Editing a minibinder against a FAS1-like dehydratase domain

The starting design is a 65-residue minibinder that sits along an exposed strand and neighbouring helices of its target, a FAS1-like dehydratase domain-containing protein from Pontibacillus yanchengensis (possibly just one domain of it). None of these binders has been made or assayed, so every structure and binding effect here is a prediction.

Target sequence: MDASFIGSTTEVHLICISPQEIKEYAEAIFLQNPIYVDRSKAVEAGFEDIPVPPTMPIVFWQSIHIPWISDFDGFVHTNQSFQYDQCLFANKTYECVVELTNVVEKIRHNKSMTFMEHKLLIYHQGELCGTAFTTFMTVEEE

Starting binder: MRIVRAFIILLSDPDLTQDELIEIGRRFLREQGIDPDDPDVEINAGFLYNFGRLLAIVPFVVRER

Structure prediction before any mutation:
Amino acid sequence: MDASFIGSTTEVHLICISPQEIKEYAEAIFLQNPIYVDRSKAVEAGFEDIPVPPTMPIVFWQSIHIPWISDFDGFVHTNQSFQYDQCLFANKTYECVVELTNVVEKIRHNKSMTFMEHKLLIYHQGELCGTAFTTFMTVEEE
Amino acid sequence: MRIVRAFIILLSDPDLTQDELIEIGRRFLREQGIDPDDPDVEINAGFLYNFGRLLAIVPFVVRER
């Protein structure tokens, strides 16, 4: 990863999350709140539809072509966080862009660790709904 | 409108149980000065394939005023 890529963005990717995908994620993390699997329960709780679990956008990375990453096999996923102004919902199409925001190198005992910090920006109809913050790390030996 | 922050602790140890993962998440929140028993805090634990690897994950959500 070359630091000259800092500030790079991907093309816009359209992501629409199905109720079945939400159910599968909720089951994988033992999220038992019925709003994530039952639309009538979500509506009773005041949501417009089944909400996307706030941590679920971790899976969006697999759907996005990132020109500065050719191969994820050598990367360690070290950090993941999220901030939202608006809830995300099933069956709604989101416009997603990834930005490389920083590249940090640390050298220790003849190993070079490169930390690549990203934002995944999640828009609906041009309005920013939330941001996922992701760090990948690689190690090179000398 | 409320600001929602969420985090995932990512671990590669396949031998951790759900109860152990929950406790890791609770310790992390206490270290950040967040009461893990606050009703605005949610903690989960499970396993997710991410980029071909099985990860133990501790997703949590903190709602702020």

The binder's first strand pairs with the target's, with V4, A6 and I8 making backbone hydrogen bonds to target Y84, F82 and Q80, respectively. On the binder's third strand, F47 makes a backbone hydrogen bond to target A28, and L48 rests against target Y25, I58 and V59. In the following loop, F51 meets target W61, Q62 and F72. The fourth strand lays I57, P59 and V61 across target I29, T55 and P54.

Each mutant is built on the baseline, the best design so far, and compared with it. The starting design is the first baseline.

The edit A6F greatly weakens predicted affinity for the target. In the first strand, the binder's alanine touches target P54 and F82. Phenylalanine keeps both and reaches target Y84, but binder V4 loses its contact with P54 and its backbone hydrogen bond to Y84. The ring probably crowds the paired strands, a cost that new contacts elsewhere do not repay.

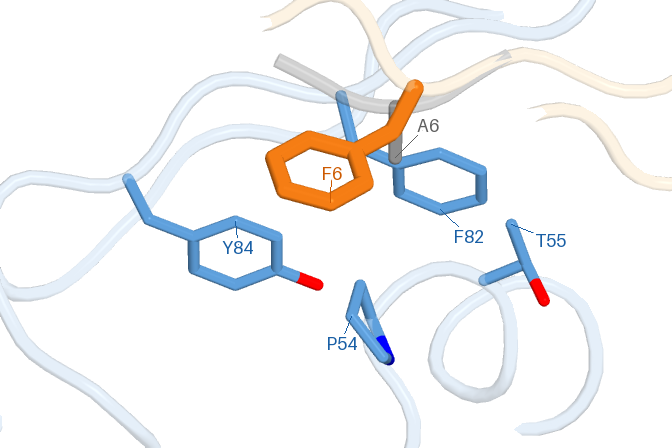
A6F among target P54, F82 and Y84, with the old side chain gray, the new one orange and the target's residues blue. Only one of the repeated predictions is pictured each time, with dashes for its possible hydrogen bonds; the text follows the consensus of the predictions, so the two can differ.

The V61L mutant shows poorer predicted binding. Valine and leucine both touch target P54 from the fourth strand, while binder L48 loses target I58 in the mutant. The contacts say little about why, though a short side chain that branches close to the backbone may suit this strand position better.

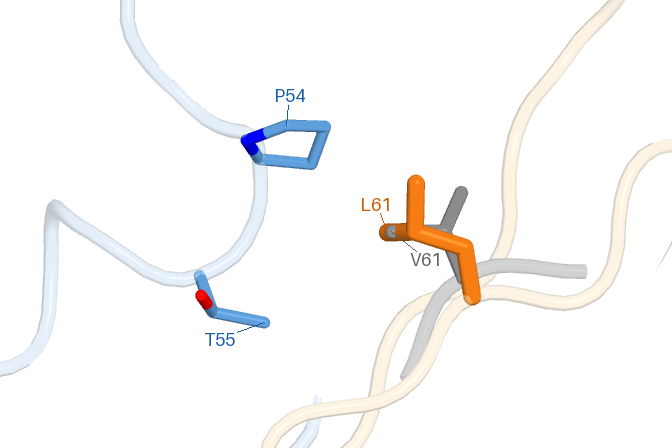
V61L beside target P54 and T55.

When you put I8G into the binder, predicted affinity falls steeply. Isoleucine lies against target T55, I58, Q80 and F82, whereas glycine only grazes the last two. The backbone hydrogen bond to Q80 disappears, as does the one from binder V4 to target Y84. Removing the side chain likely leaves a hollow and makes the strand too flexible to pair well.

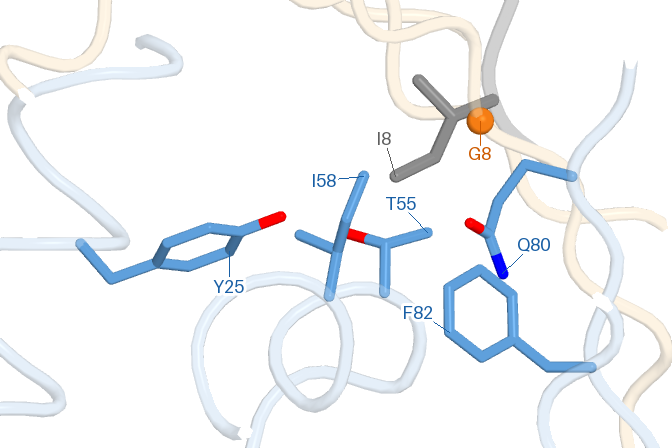
I8G with target T55, I58, Q80 and F82.

R53K leaves predicted affinity about where it is. The fourth-strand arginine hydrogen-bonds to the backbone of target D73 and F75. Lysine keeps only the F75 bond, and binder A45 gains a backbone hydrogen bond to target I29. Either long, positive side chain seems adequate, and the baseline keeps arginine.

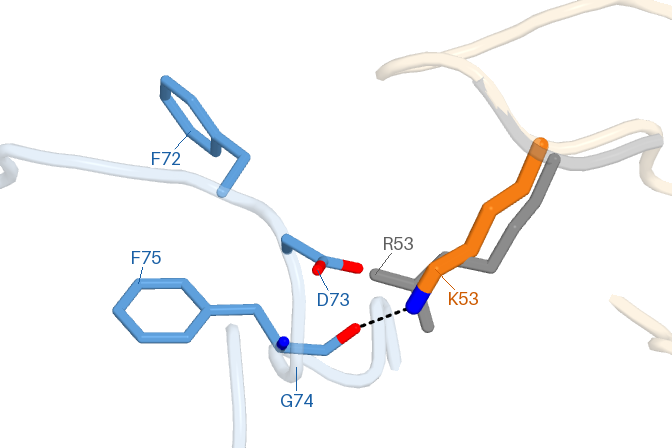
R53K alongside target F72, D73, G74 and F75.

The N50Y mutant shows better predicted binding. The third-strand asparagine offers a hydrogen bond to target Q62. Tyrosine instead lies against target I58, Q62 and H77 and hydrogen-bonds to H77, while binder F51 gains a backbone hydrogen bond to Q62. Although binder L48 loses I58, a broad ring with a polar tip appears well suited to this partly hydrophobic, partly polar patch. N50Y is carried forward as the new baseline.

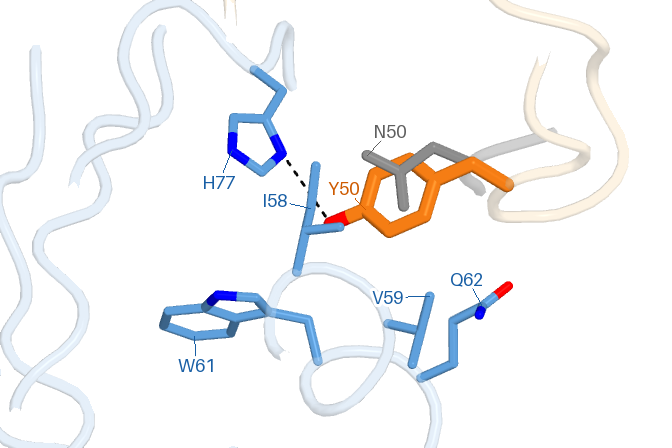
N50Y with target I58, W61, Q62 and H77.

With G46I in the binder, predicted affinity drops sharply. The third-strand glycine only brushes target A28, I29 and F30, and the mutant cannot be placed on the target with confidence, so there are no new contacts to read. One plausible explanation is that the backbone passes too close to the target to admit a branched side chain, right beside the bond from binder F47 to target A28.

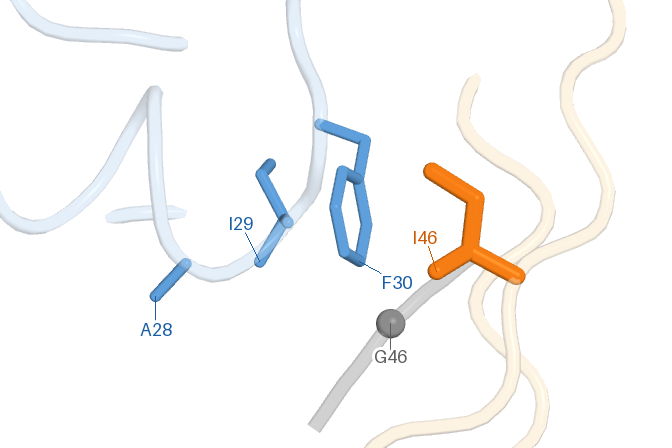
G46I next to target A28, I29 and F30.

The edit I8T weakens predicted affinity. Threonine preserves the backbone hydrogen bond to target Q80 and still touches I58, but gives up isoleucine's packing with T55, Q80 and F82. Binder I3 also loses target Q83, and binder L48 loses target V59. The smaller, more polar side chain may fill the site less well in this baseline, though the losses elsewhere could also contribute.

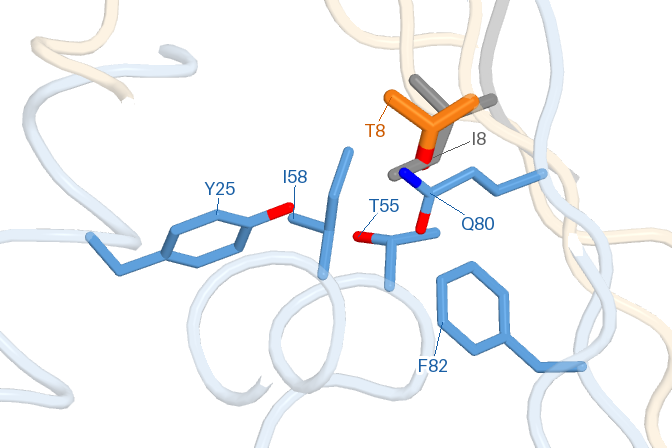
I8T among target T55, I58, Q80 and F82.

The Y49L mutant shows essentially unchanged predicted binding. Tyrosine and leucine alike make only glancing contact with target Q62. Successive side chains on a strand point to opposite faces, so with binder L48 and Y50 facing the target, position 49 probably points largely away. The baseline keeps tyrosine.

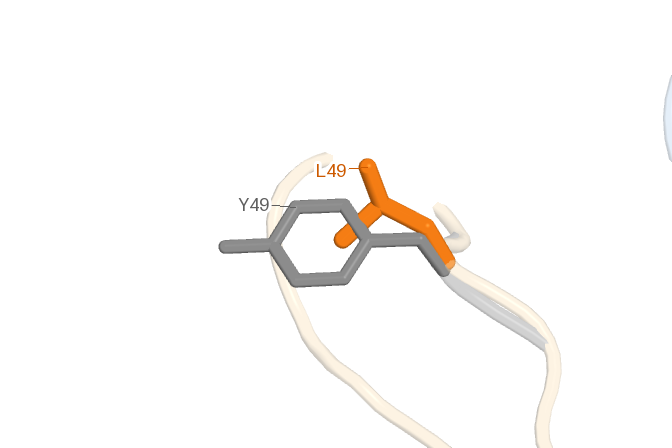
Y49L, with no target residue near enough to be drawn.

When you introduce L10N, predicted affinity falls. In this baseline the first-strand leucine touches target I58 and H77. Asparagine stays against H77 and hydrogen-bonds to its backbone, but loses I58, and binder I3 loses target Q83. A polar amide must shed water to enter an interface, and its new bond apparently does not make up for the lost hydrophobic contact.

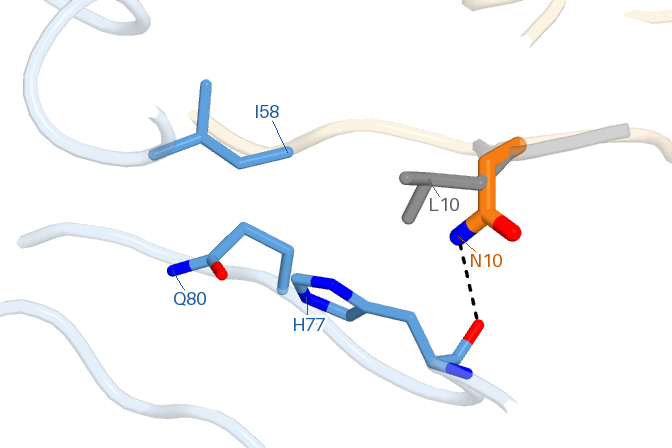
L10N near target I58, H77 and Q80.

I57W weakens predicted affinity by a wide margin. The fourth-strand isoleucine rests on target I29. Tryptophan leaves I29 for target Y25 and I58, and binder L48 loses target V59. The large ring seems to intrude on the area that L48 serves, so its new contacts may come at the expense of the overall fit.

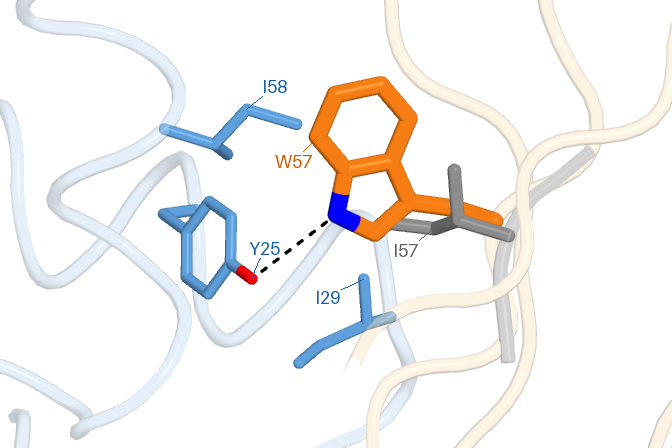
I57W with target Y25, I29 and I58.

The M1F mutant is predicted to bind about as well as the baseline. Methionine, at the binder's N-terminus, now only skims target D85, and phenylalanine makes fuller contact with it. A ring against a charged loop residue at the rim probably offers little, and the edit is not kept.

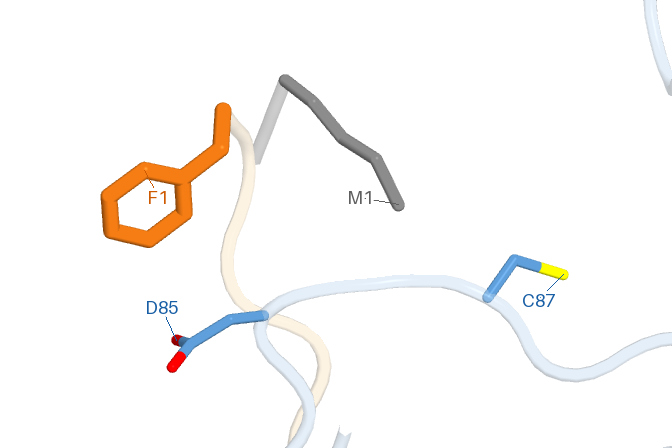
M1F beside target D85 and C87.

When you put I8M into the binder, predicted affinity holds. Methionine retains contact with target T55, I58 and Q80, along with the backbone hydrogen bond to Q80. It loses F82, while binder L10 gains contact with Q80. A flexible hydrophobic chain can apparently stand in for isoleucine, which nonetheless stays in the baseline.

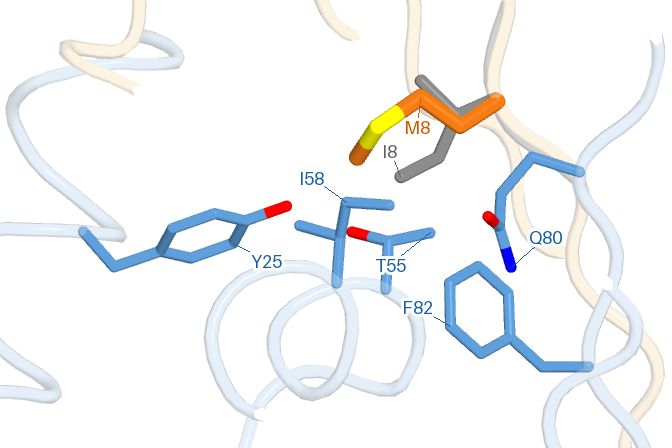
I8M with target T55, I58, Q80 and F82.

The edit M1Q leaves predicted affinity much as it is. Methionine's faint contact with target D85 gives way to no persistent target contact at all. Since neither tightening this contact with phenylalanine nor losing it with glutamine matters much, the terminus seems to contribute little. Methionine stays.

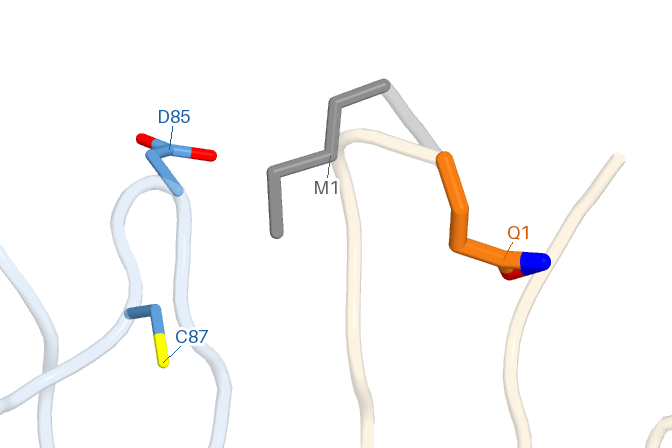
M1Q near target D85 and C87.

The P59E mutant shows poorer predicted binding. Like the fourth-strand proline, glutamate touches target I29 and T55, and it adds a hydrogen bond to T55. However, binder N44 and I57 both lose I29, and binder I3 loses target Q83. Placing a charge against hydrophobic I29 is probably costly, and proline's rigidity may also help position its neighbours.

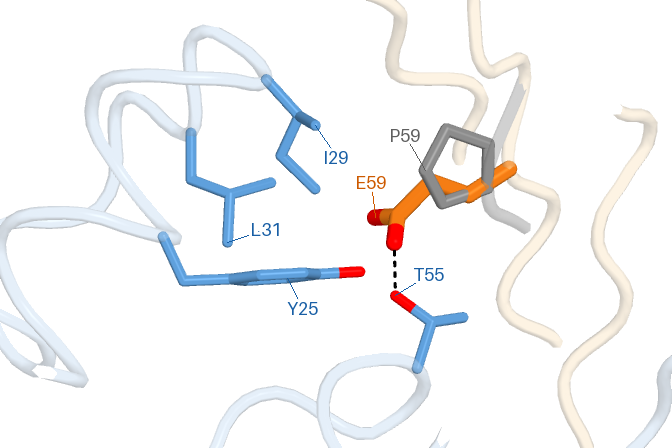
P59E among target Y25, I29, L31 and T55.

With Y50K in the binder, predicted affinity falls. Lysine hardly reaches target I58, Q62 and H77, all of which tyrosine covers. The hydrogen bond to H77 goes, as does the backbone bond from binder F51 to Q62. Together with the asparagine result, this suggests the patch rewards the ring's broad surface, which a long, thin side chain cannot supply.

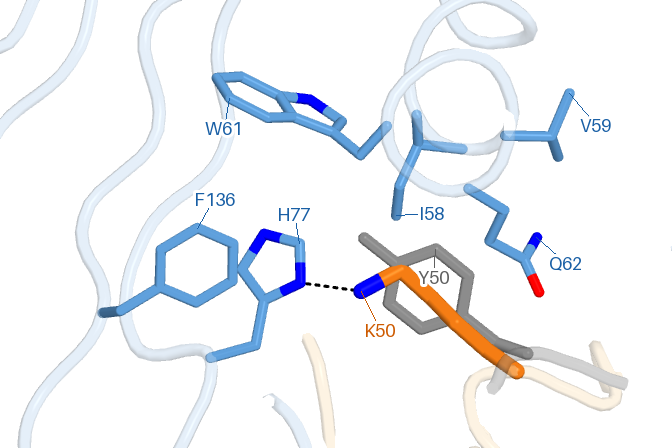
Y50K with target I58, W61, Q62 and H77.

F60I improves predicted affinity for the target. In the fourth strand, both phenylalanine and isoleucine come only marginally into contact with target T55, and the one change elsewhere is that binder L48 loses target V59. The contacts do not explain the gain. Isoleucine favours strands and might steady the binder's own sheet, but that is conjecture. The baseline now carries N50Y/F60I.

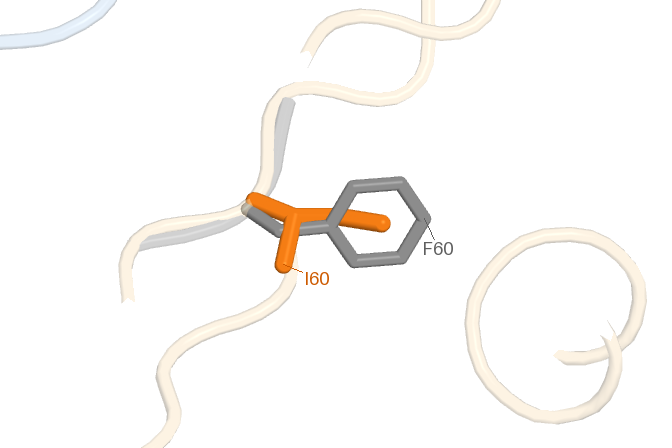
F60I, with no target residue close enough to be drawn.

The I8T mutant, built on this new baseline, shows roughly unchanged predicted binding. Threonine again loses target T55 and F82 and keeps I58 and the backbone bond to Q80. This time it also stays packed against Q80, and binder Y50 gains a hydrogen bond to the backbone of target I58. These differences may offset the earlier penalty, so an edit's effect can depend on its background. Isoleucine is retained.

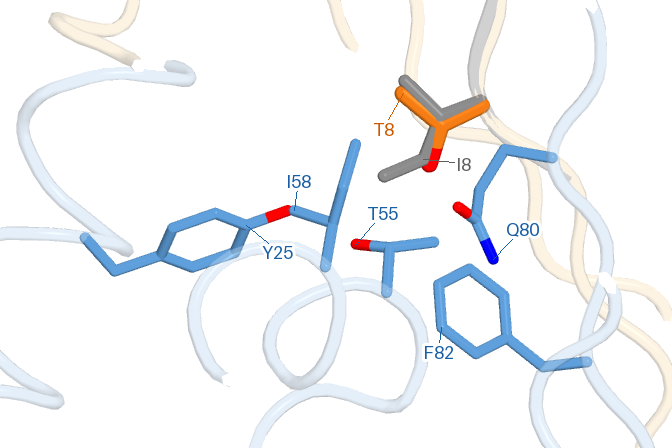
I8T in the N50Y/F60I background, with target T55, I58, Q80 and F82.

When you put V61M into the binder, predicted affinity falls. Methionine touches target P54 as valine does, but binder V4 loses its packing with target P54 and Y84, while binder I3 moves into contact with P54. The longer side chain may displace the first strand. As with leucine, exceeding valine's size seems unhelpful here.

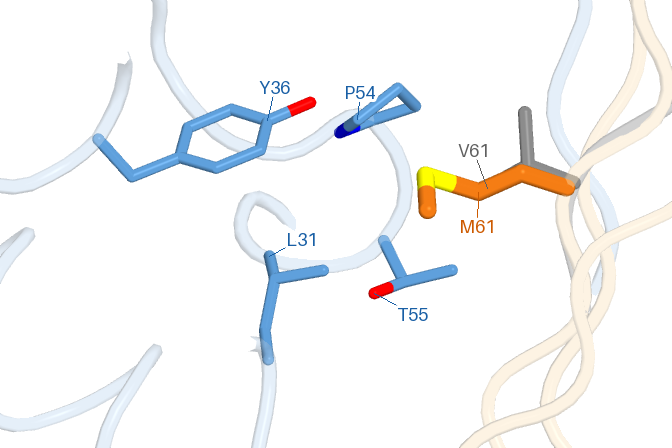
V61M near target L31, Y36, P54 and T55.

The edit L48I leaves predicted affinity about the same. By this baseline the third-strand leucine's packing has narrowed to target Y25, and isoleucine keeps that contact, although binder I57 loses target I29. Either branched hydrophobic residue seems to serve, and leucine stays.

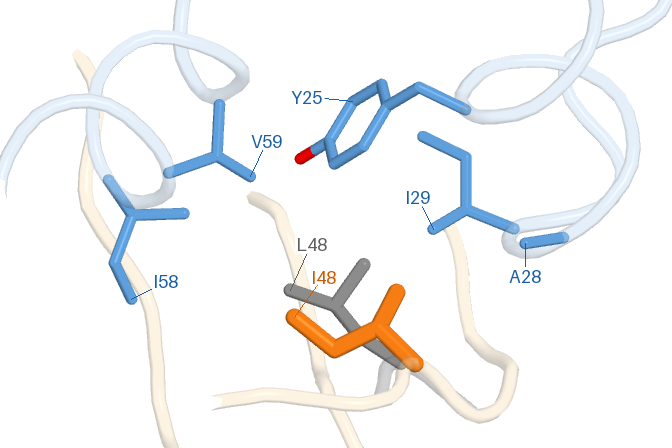
L48I with target Y25, A28, I29, I58 and V59.

The best design overall is N50Y/F60I. It is predicted to bind better than the starting design, and its interface is modelled with confidence.

Final binder: MRIVRAFIILLSDPDLTQDELIEIGRRFLREQGIDPDDPDVEINAGFLYYFGRLLAIVPIVVRER

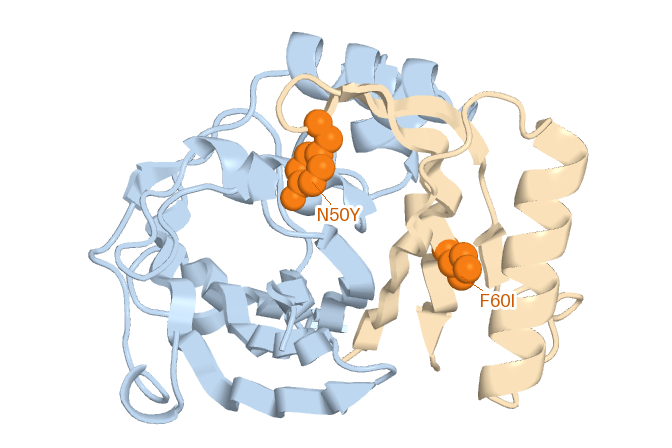
The whole final complex, with the target pale blue, the binder pale orange and the side chains that differ from the start as orange spheres.

For this target, the predictions favor a binder strand that pairs through positions 4, 6 and 8 with target Y84, F82 and Q80. Position 6 does far better with alanine than with a ring. Position 8 needs a side chain that reaches target I58 while preserving the backbone bond: isoleucine or methionine serves, threonine serves in only one of two backgrounds, and glycine is very costly. Position 10 prefers hydrophobic leucine to asparagine.

Across the rest of the interface, the predictions favor tyrosine at binder position 50, covering target I58, Q62 and H77, with F51 beside it against target W61 and F72. They favor glycine at 46, leucine or isoleucine at 48, and the compact, nonpolar I57, P59 and V61 over target I29, T55 and P54. Isoleucine is preferred to phenylalanine at 60 for reasons that remain unclear, while binder positions 1, 49 and 53 tolerate the substitutions tried.

The changes to avoid, on these predictions, are added bulk at binder positions 6, 46, 57 and 61, lysine in place of the ring at 50, and polar replacements at 10 and 59, where a new hydrogen bond still comes with weaker predicted binding.